The binder covers a patch of β-strands on a DUF3885 domain-containing protein, together with the helix and loops beside them. The patch offers a group of hydrophobic side chains, with basic and polar residues in the neighbouring loops. Every structure and outcome here is computed rather than measured in an assay.

Target sequence: MNKKIRNIYLNYHHTYPLKENIRLELAHGTHSTQFENIENAKHRAMTLFNDVFKDSETVQIILFVSQYSKKTRITSFLQKNKFRVIDSFTTDSWKDYCIDTTTVLVIETKKENLRTAKLIDGLCYQDFYDHGKLRIKIPLVLYNFQDNLLLNIYDDRGCDIWSDNLVRQKEIYQKYNSWILEYDRKKISSYYDSIL

Starting design, a helical minibinder of 80 residues: SYAEKFLNELIDDLLSSDDSPENVAIREGLKKLVSLALSSKNFDDFNAVLQKILDDDDDDDGKVSLDDFDKAKAEVLAKR

Modelled complex:
């Protein structure tokens, strides 16, 4: 795992506090039905995945396992014999959420072997217990090692995109500007408008 | 550790198709490799043995022979 990414998760449980972070709205609109909101979230998440990983042959999956982790069948989105466990370390960065110790696990697969639609469905429906399919109940972040991009689809409401690769971050800021979560718009725009 | 529990459950999911003593022994052998990988912070042996076992699962049903496990383990150790 990249040393800088490791240091992030030794100190923070998410990238939201970092100045480069872009927080985007997925389930757009309070005027849509729940189904329409979640399908919009899946569409936006898939669009972002394809853009974030467009030049990458691999996807690294960062899992945060704790005493509260629910059983998650990762073989639902990973090919059975097409992945590797590549790193593990312990972090205390979740203590503020009453989680004593978290183990970070990193699994690598080829992008072509990732059932991305299934993964995104599981992330977007994680809080909707009536759907009876895969629900991903452990924190999961997708990492493009080649471009140093983190994509955290944390639920149906939103995602975080972080990188110190400012060429890619500026492209994302400009391309997905209308998706920026309005609560965070002033902070994000203040940073990116100053360096464009 | 929580990582050990997670990886042990993954092994059980990957190889869960029967409860024969042979299948149980293979899963326990893989769980020992998980314990070693976590303590050494090196997953190369675990990944190599698991990949060979799963490549030998011709029916993709999670049934592998103890001979397949022993061969995979021997091949990994011979490369050391």
């Amino acid at each position: 795992m990249n040393k800088k990414i490791r240091n992030i998760y030794l100190n923070y449980h998410h990238t939201y506090p970092l100045k480069e972070n872009i927080r985007l709205e997925l389930a757009h609109g309070t005027h849509s039905t729940q189904f329409e909101n979640i399908e919009n979230a899946k569409h936006r998440a898939m669009t972002l995945f394809n853009d974030v990983f467009k030049d990458s042959e691999t996807v690294q999956i960062i899992l945060f396992v704790s005493q509260y982790s629910k059983k998650t069948r990762i073989t639902s989105f990973l090919q059975k014999n097409k992945f590797r466990v590549i790193d593990s370390f312990t972090t205390d960065s979740w203590k503020d959420y009453c989680i004593d110790t978290t183990t970070v696990l990193v699994i690598e697969t080829k992008k072509e072997n990732l059932r991305t639609a299934k993964l995104i469905d599981g992330l977007c429906y994680q809080d909707f217990y009536d759907h009876g399919k895969l629900r991903i109940k452990i924190p999961l972040v997708l990492y493009n090692f080649q471009d140093n991009l983190l994509l955290n689809i944390y639920d149906d409401r939103g995602c975080d995109i972080w990188s110190d690769n400012l060429v890619r971050q500026k492209e994302i800021y400009q391309k997905y500007n209308s998706w920026i979560l309005e609560y965070d718009r002033k902070k994000i725009s203040s940073y990116y408008d100053s360096i464009l | 550790s929580y990582a050990e529990k997670f990886l042990n459950e993954l092994i059980d999911d990957l190889l869960s198709s029967d409860d024969s003593p042979e299948n149980v022994a293979i899963r326990e052998g893989l769980k020992k490799l998980v314990s070693l990988a976590l303590s050494s912070k090196n997953f190369d042996d675990f990944n190599a043995v698991l990949q060979k076992i799963l490549d030998d699962d011709d029916d993709d049903d999670g049934k592998v022979s103890l001979d397949d496990f022993d061969k995979a383990k021997a091949e990994v150790l011979a490369k050391r």

At the start, the binder's first helix sets Phe6 among the target's Leu63, Val65, Ile74, Leu105 and Ile138, with Ala3, Leu7, Leu10 and Leu14 lining the same helical face. Its third helix runs along the target from Lys80 to Ser88. Each variant is built on and compared with the parent, meaning the best design so far.

## Variant 1: positions 2, 13, 51 and 57

In the modelled complex, the Tyr2→Ala/Asp13→Glu/Gln51→Lys/Asp57→Met variant binds more favorably than the starting design. In helix 1, Ala2 keeps the tyrosine's contacts with target Val65 and Ser66 but gives up Gln67. Asp13 only grazes the target, whereas the longer Glu13 forms a salt bridge to its Arg73 and a hydrogen bond to its Thr75.

In helix 3, position 51 stays at the fringe of target Asn81, and Met57 makes no lasting contact. The salt bridges from binder Asp57 and Asp60 to target Lys80 both disappear. No single mutation can be credited from this comparison, and all four pass into the new parent.

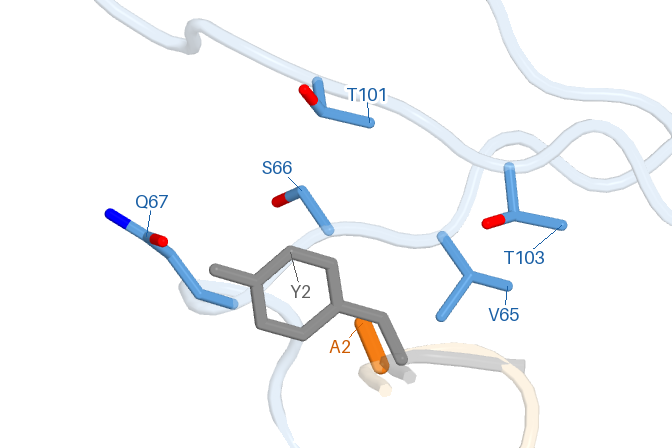
Tyr2→Ala beside target Val65, Ser66, Gln67, Thr101 and Thr103, with the old side chain in gray, the new one in orange and target residues in blue. The close-ups each come from a single predicted structure, whose polar contacts are dashed; the description keeps to bonds found in a majority of the models.

## Variant 2: position 10

The Leu10→Met variant's predicted affinity stays about level with the parent's. Either side chain rests against target Ile74 and Phe83, so a flexible hydrophobic residue of similar size seems to serve. Nearby, binder Glu13 gains hydrogen bonds to the backbone of target Ile74 and Thr75, while binder Phe6 loses touch with Ile74. The parent keeps leucine.

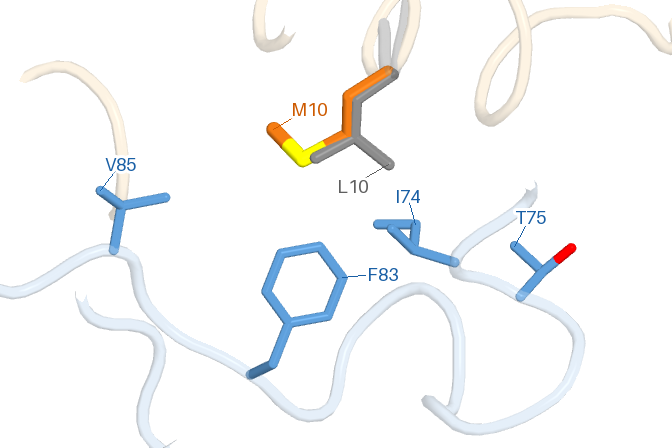
Leu10→Met with target Ile74, Thr75, Phe83 and Val85.

## Variant 3: position 13

For binding to the target, Glu13→Asp is predicted to be neutral. The shorter acid lets go of target Arg73 and Thr75 and pairs with Lys71 instead, and binder Leu14 loses its backbone hydrogen bond to target Lys80. This basic loop apparently has a partner for either acid. Since the reversion costs so little, Glu13 alone is unlikely to explain the gain in variant 1. It stays in the parent.

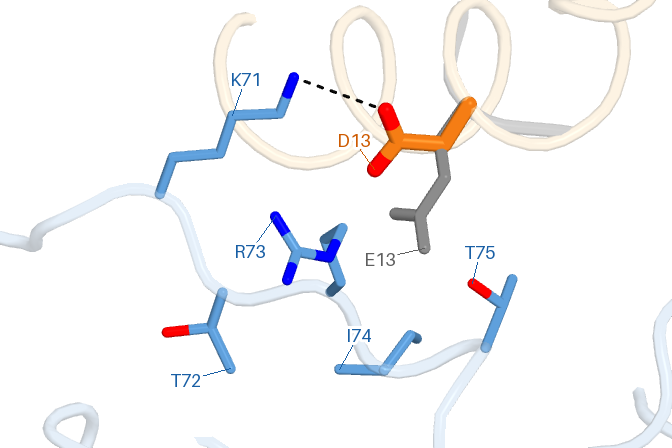
Glu13→Asp beside the target stretch from Lys71 to Thr75.

## Variant 4: position 43

With Phe43→Lys, computed binding comes out far weaker than for the parent. The phenylalanine, in helix 3, lies across target strand residues Val85, Asp87 and Ser88. The variant cannot be placed reliably on the target, so its contacts are unknown. Presumably a flexible, charged chain cannot replace the ring's broad nonpolar face, even with Asp87 nearby.

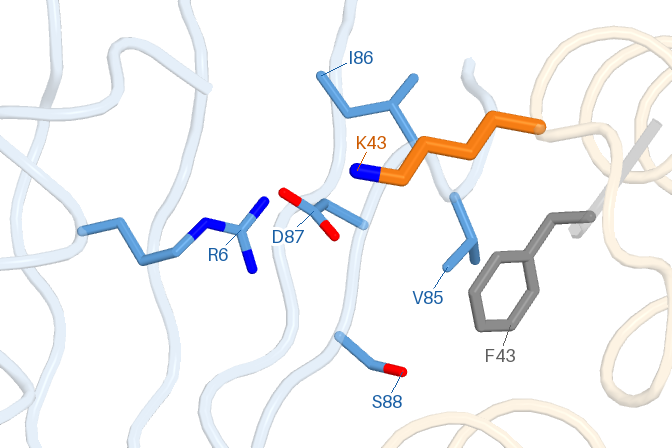
Phe43→Lys, laid onto the parent's pose, with target Arg6, Val85, Ile86, Asp87 and Ser88.

## Variant 5: glutamine at position 14

Leu14→Gln is expected to leave the design a weaker binder. Like leucine, the glutamine touches target Lys80 and keeps the backbone hydrogen bond to it. It also reaches target Phe83 and hydrogen-bonds to the backbone of Asn81. Elsewhere, binder Glu9 meets target Lys71, and binder Ala2 leaves target Val65. These contacts do not readily explain the loss, though stripping water from an amide may cost more than the new bond repays.

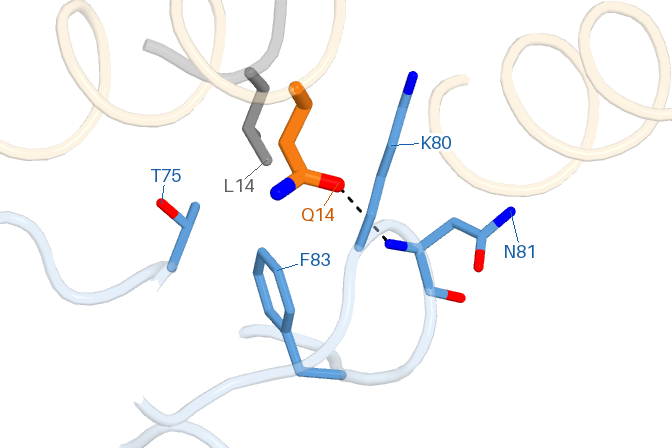
Leu14→Gln with target Thr75, Lys80, Asn81 and Phe83.

## Variant 6: tyrosine at position 14

In the Leu14→Tyr variant, predicted recognition of the target is far poorer. The ring contacts target Thr75 and Phe83 as well as Lys80, and the tyrosine hydrogen-bonds to the backbone of target Leu78. Binder Glu13, however, no longer lies against target Arg73. Both replacements at 14 add contacts and still lose, which suggests that the site prefers a moderately sized, wholly nonpolar side chain. Leucine stays.

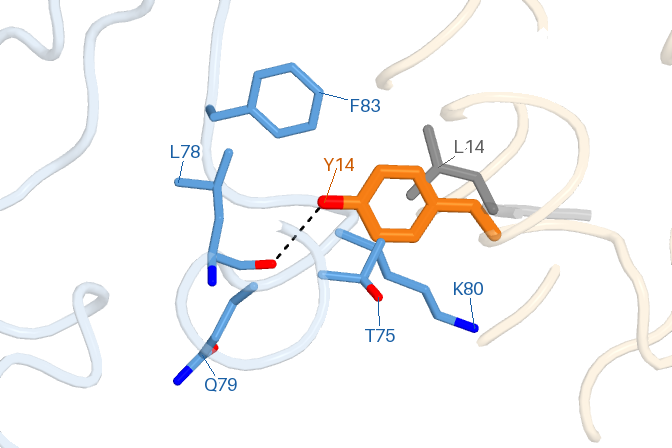
Leu14→Tyr with target Thr75, Leu78, Gln79, Lys80 and Phe83.

## Variant 7: position 3

In the modelled complex, the Ala3→Phe variant binds far less favorably than the parent. The alanine's methyl group, near the start of helix 1, sits against target Thr103 and Leu105, and with phenylalanine no trustworthy binding mode emerges. The likely reason is that the helix passes too close to the strand to admit a ring.

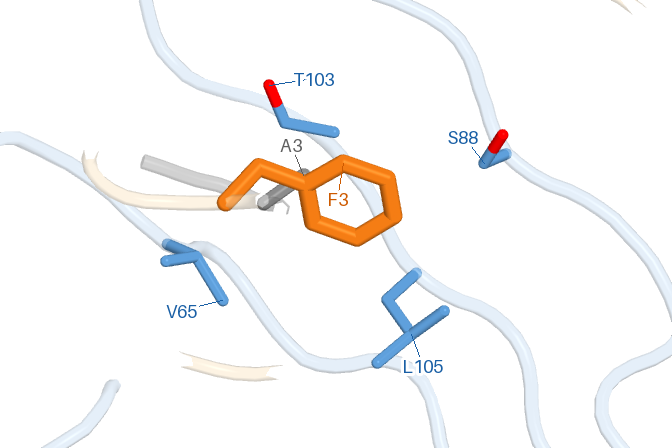
Ala3→Phe with target Val65, Ser88, Thr103 and Leu105.

## Variant 8: position 26

The Ile26→Val variant's predicted affinity rises above the parent's. Position 26 is in helix 2, and neither residue keeps up any contact with the target, so the contacts offer no explanation. Removing a methyl group might adjust how the binder's helices settle together, but that is conjecture. Val26 is carried forward in the new parent.

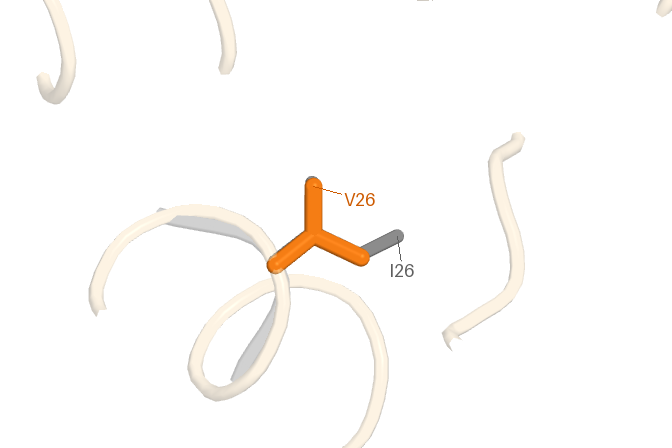
Ile26→Val, with no target residue near enough to be drawn.

## Variant 9: positions 10, 14, 43 and 54

Leu10→Trp/Leu14→Tyr/Phe43→Ile/Leu54→Gln is predicted to be strongly detrimental to binding. Trp10 retains target Ile74 and Phe83 and extends to Asn81, but Tyr14 touches only Asn81, abandoning the place leucine holds in this parent against Thr75, Lys80 and Phe83. Ile43 keeps target Val85 while losing Asp87 and Ser88, and position 54 moves from target Asn81 to Lys82.

Binder Asp55 and Asp58 also lose their hydrogen bonds to Asn81. New contacts from binder Glu9 to target Lys71 and binder Phe46 to target Val85 do not compensate, nor does a salt bridge from binder Glu13 to target Arg73. Tyr14, already damaging alone, is a likely contributor, but the others' shares are unknown.

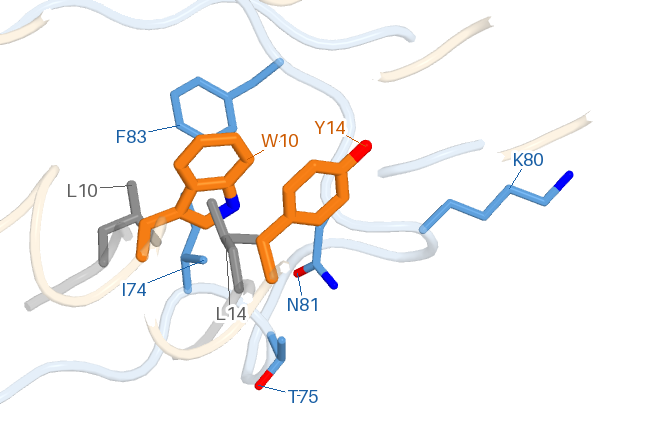
Leu10→Trp/Leu14→Tyr with target Ile74, Thr75, Lys80, Asn81 and Phe83.

## Variant 10: positions 7, 41, 43 and 58

With Leu7→Phe/Lys41→Arg/Phe43→Tyr/Asp58→Thr, computed binding comes out much weaker, and the binder's placement becomes uncertain. In the parent, Leu7 leans on target Leu105, the loop residue Lys41 skims target Ser88 and Phe89, Phe43 covers the strand around Val85, and Asp58 hydrogen-bonds to target Asn81. Extra bulk at 7 or a hydroxyl at 43 could disturb close packing, but neither is tested alone.

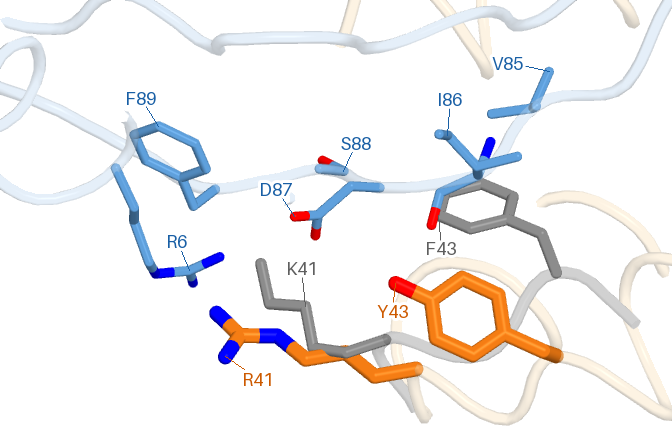
Phe43→Tyr/Lys41→Arg, laid onto the parent's pose, with target Arg6 and Val85 through Phe89.

## Variant 11: positions 2, 13, 51 and 58

Ala2→Met/Glu13→Gln/Lys51→Gln/Asp58→Ala is expected to leave the design a far weaker binder. Met2 adds a contact with target Gln67, and Gln51 hydrogen-bonds to the backbone of target Asn81, which lysine only brushes. Against that, Gln13 keeps target Arg73 but loses Thr75, and Ala58 cannot make the aspartate's hydrogen bond to Asn81. Removing acids that face a basic surface may be the trouble, although the mutations cannot be separated.

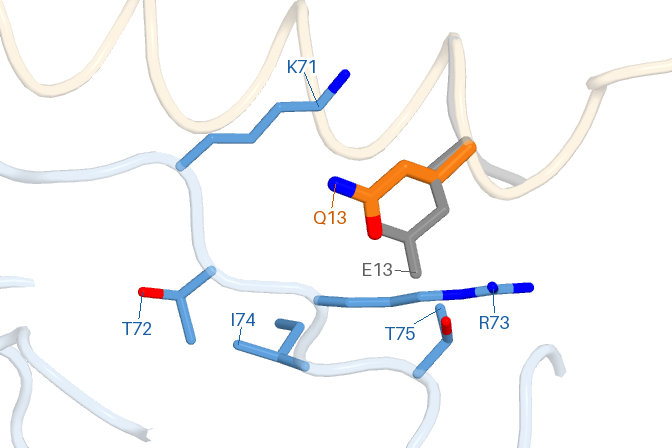
Glu13→Gln beside the target stretch from Lys71 to Thr75.

## Variant 12: position 66

In the Leu66→Gln variant, predicted recognition of the target is intact, about matching the parent's. This binder position lies in helix 4 and makes no lasting contact with the target before or after, which is probably why a polar replacement is tolerated. The parent is unchanged.

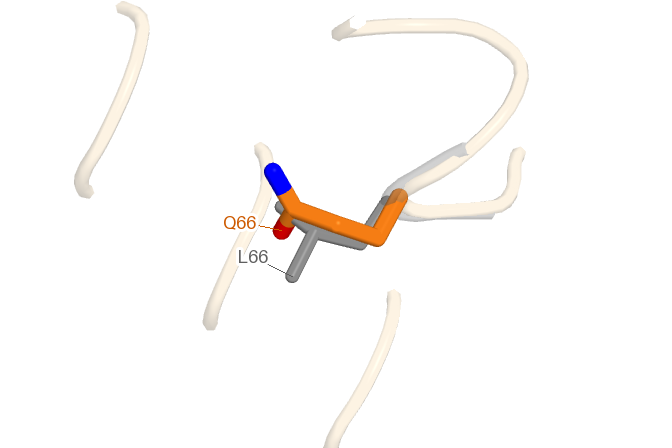
Leu66→Gln, with no target residue within drawing range.

## Variant 13: positions 9, 10, 14 and 38

As modelled, the Glu9→Pro/Leu10→Pro/Leu14→Gly/Leu38→Val variant binds far less favorably than the parent, and no dependable complex emerges. Binder Glu9 and Leu38 are marginal to the interface, near target Lys71 and Ser88 respectively, but Leu10 and Leu14 together cover target Ile74, Thr75, Lys80 and Phe83. Consecutive prolines and a glycine probably destabilize helix 1, besides removing those leucines.

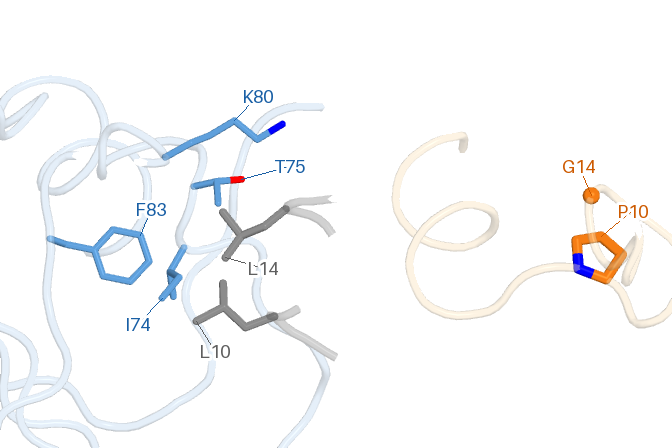
Leu10→Pro/Leu14→Gly, laid onto the parent's pose, with target Ile74, Thr75, Lys80 and Phe83.

## Variant 14: position 10 with Val26

Made on the parent that now carries Val26, the Leu10→Met variant's predicted affinity again stays about level. Methionine takes leucine's place against target Ile74 and Phe83, with the same trade as before: binder Glu13 gains hydrogen bonds to the target backbone, and binder Phe6 loses Ile74. Leucine is retained.

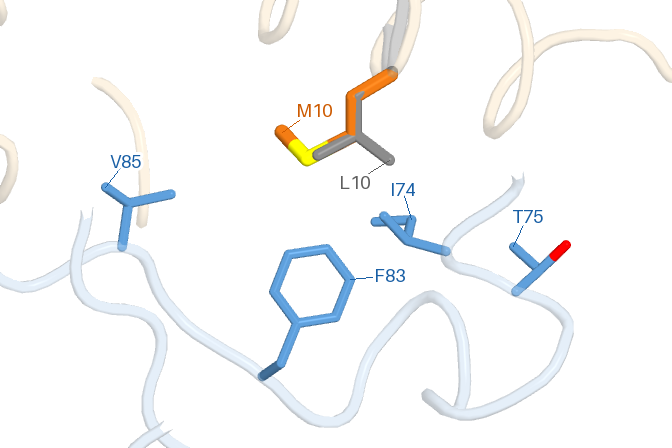
Leu10→Met next to target Ile74, Thr75, Phe83 and Val85.

## Variant 15: positions 6, 9, 10 and 43

Phe6→Ile/Glu9→Leu/Leu10→Ala/Phe43→Arg is predicted to be severely detrimental, leaving no credible arrangement from which to read new contacts. Glu9 hardly engages target Lys71, but the other mutations take the ring out of the target's hydrophobic cluster, shorten the side chain over Ile74 and Phe83, and put a charge where Phe43 covers Val85. The arginine echoes the lysine of variant 4, though any of these changes could contribute.

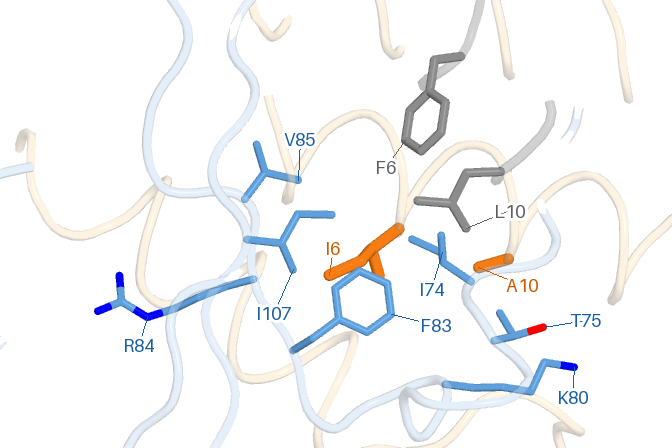
Phe6→Ile/Leu10→Ala, laid onto the parent's pose, with target Ile74, Thr75, Lys80, Phe83, Arg84, Val85 and Ile107.

## What this target wants

The best design by prediction is variant 8, which carries Tyr2→Ala/Asp13→Glu/Ile26→Val/Gln51→Lys/Asp57→Met.

Final sequence: SAAEKFLNELIDELLSSDDSPENVAVREGLKKLVSLALSSKNFDDFNAVLKKILDDMDDDDGKVSLDDFDKAKAEVLAKR

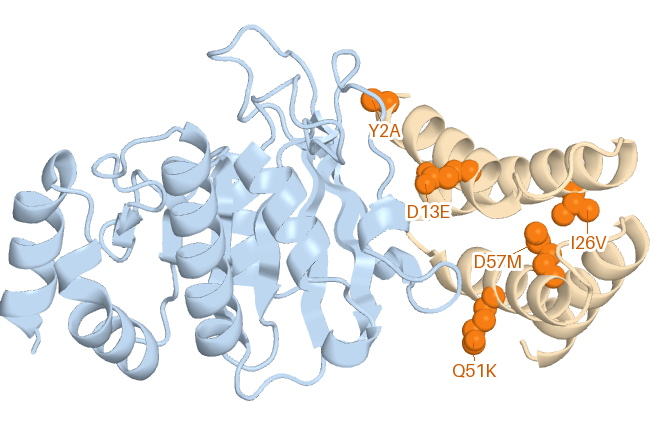
The whole final complex, with the target in pale blue, the binder in pale orange and side chains that differ from the start as orange spheres.

The predictions favor a closely fitted nonpolar face on helix 1: a small Ala3 against target Thr103 and Leu105, Phe6 in the hydrophobic cluster, Leu7 on Leu105, leucine or methionine at 10, and leucine at 14. On helix 3 they favor Phe43 across target Val85, Asp87 and Ser88. The case for Phe6 and Leu7 rests on contacts and combined mutations only.

Around that core, the favored design has an acid at 13, where either length serves, and hydrogen bonds from Asp55 and Asp58 to target Asn81. Binder Asn47, never mutated, holds the backbone of target Val85, and Val26 helps without a steady contact. The predictions argue against bulk at 3, glutamine or tyrosine at 14, a positive charge at 43 and, less directly, helix breakers in helix 1 or the loss of acids near the basic loops.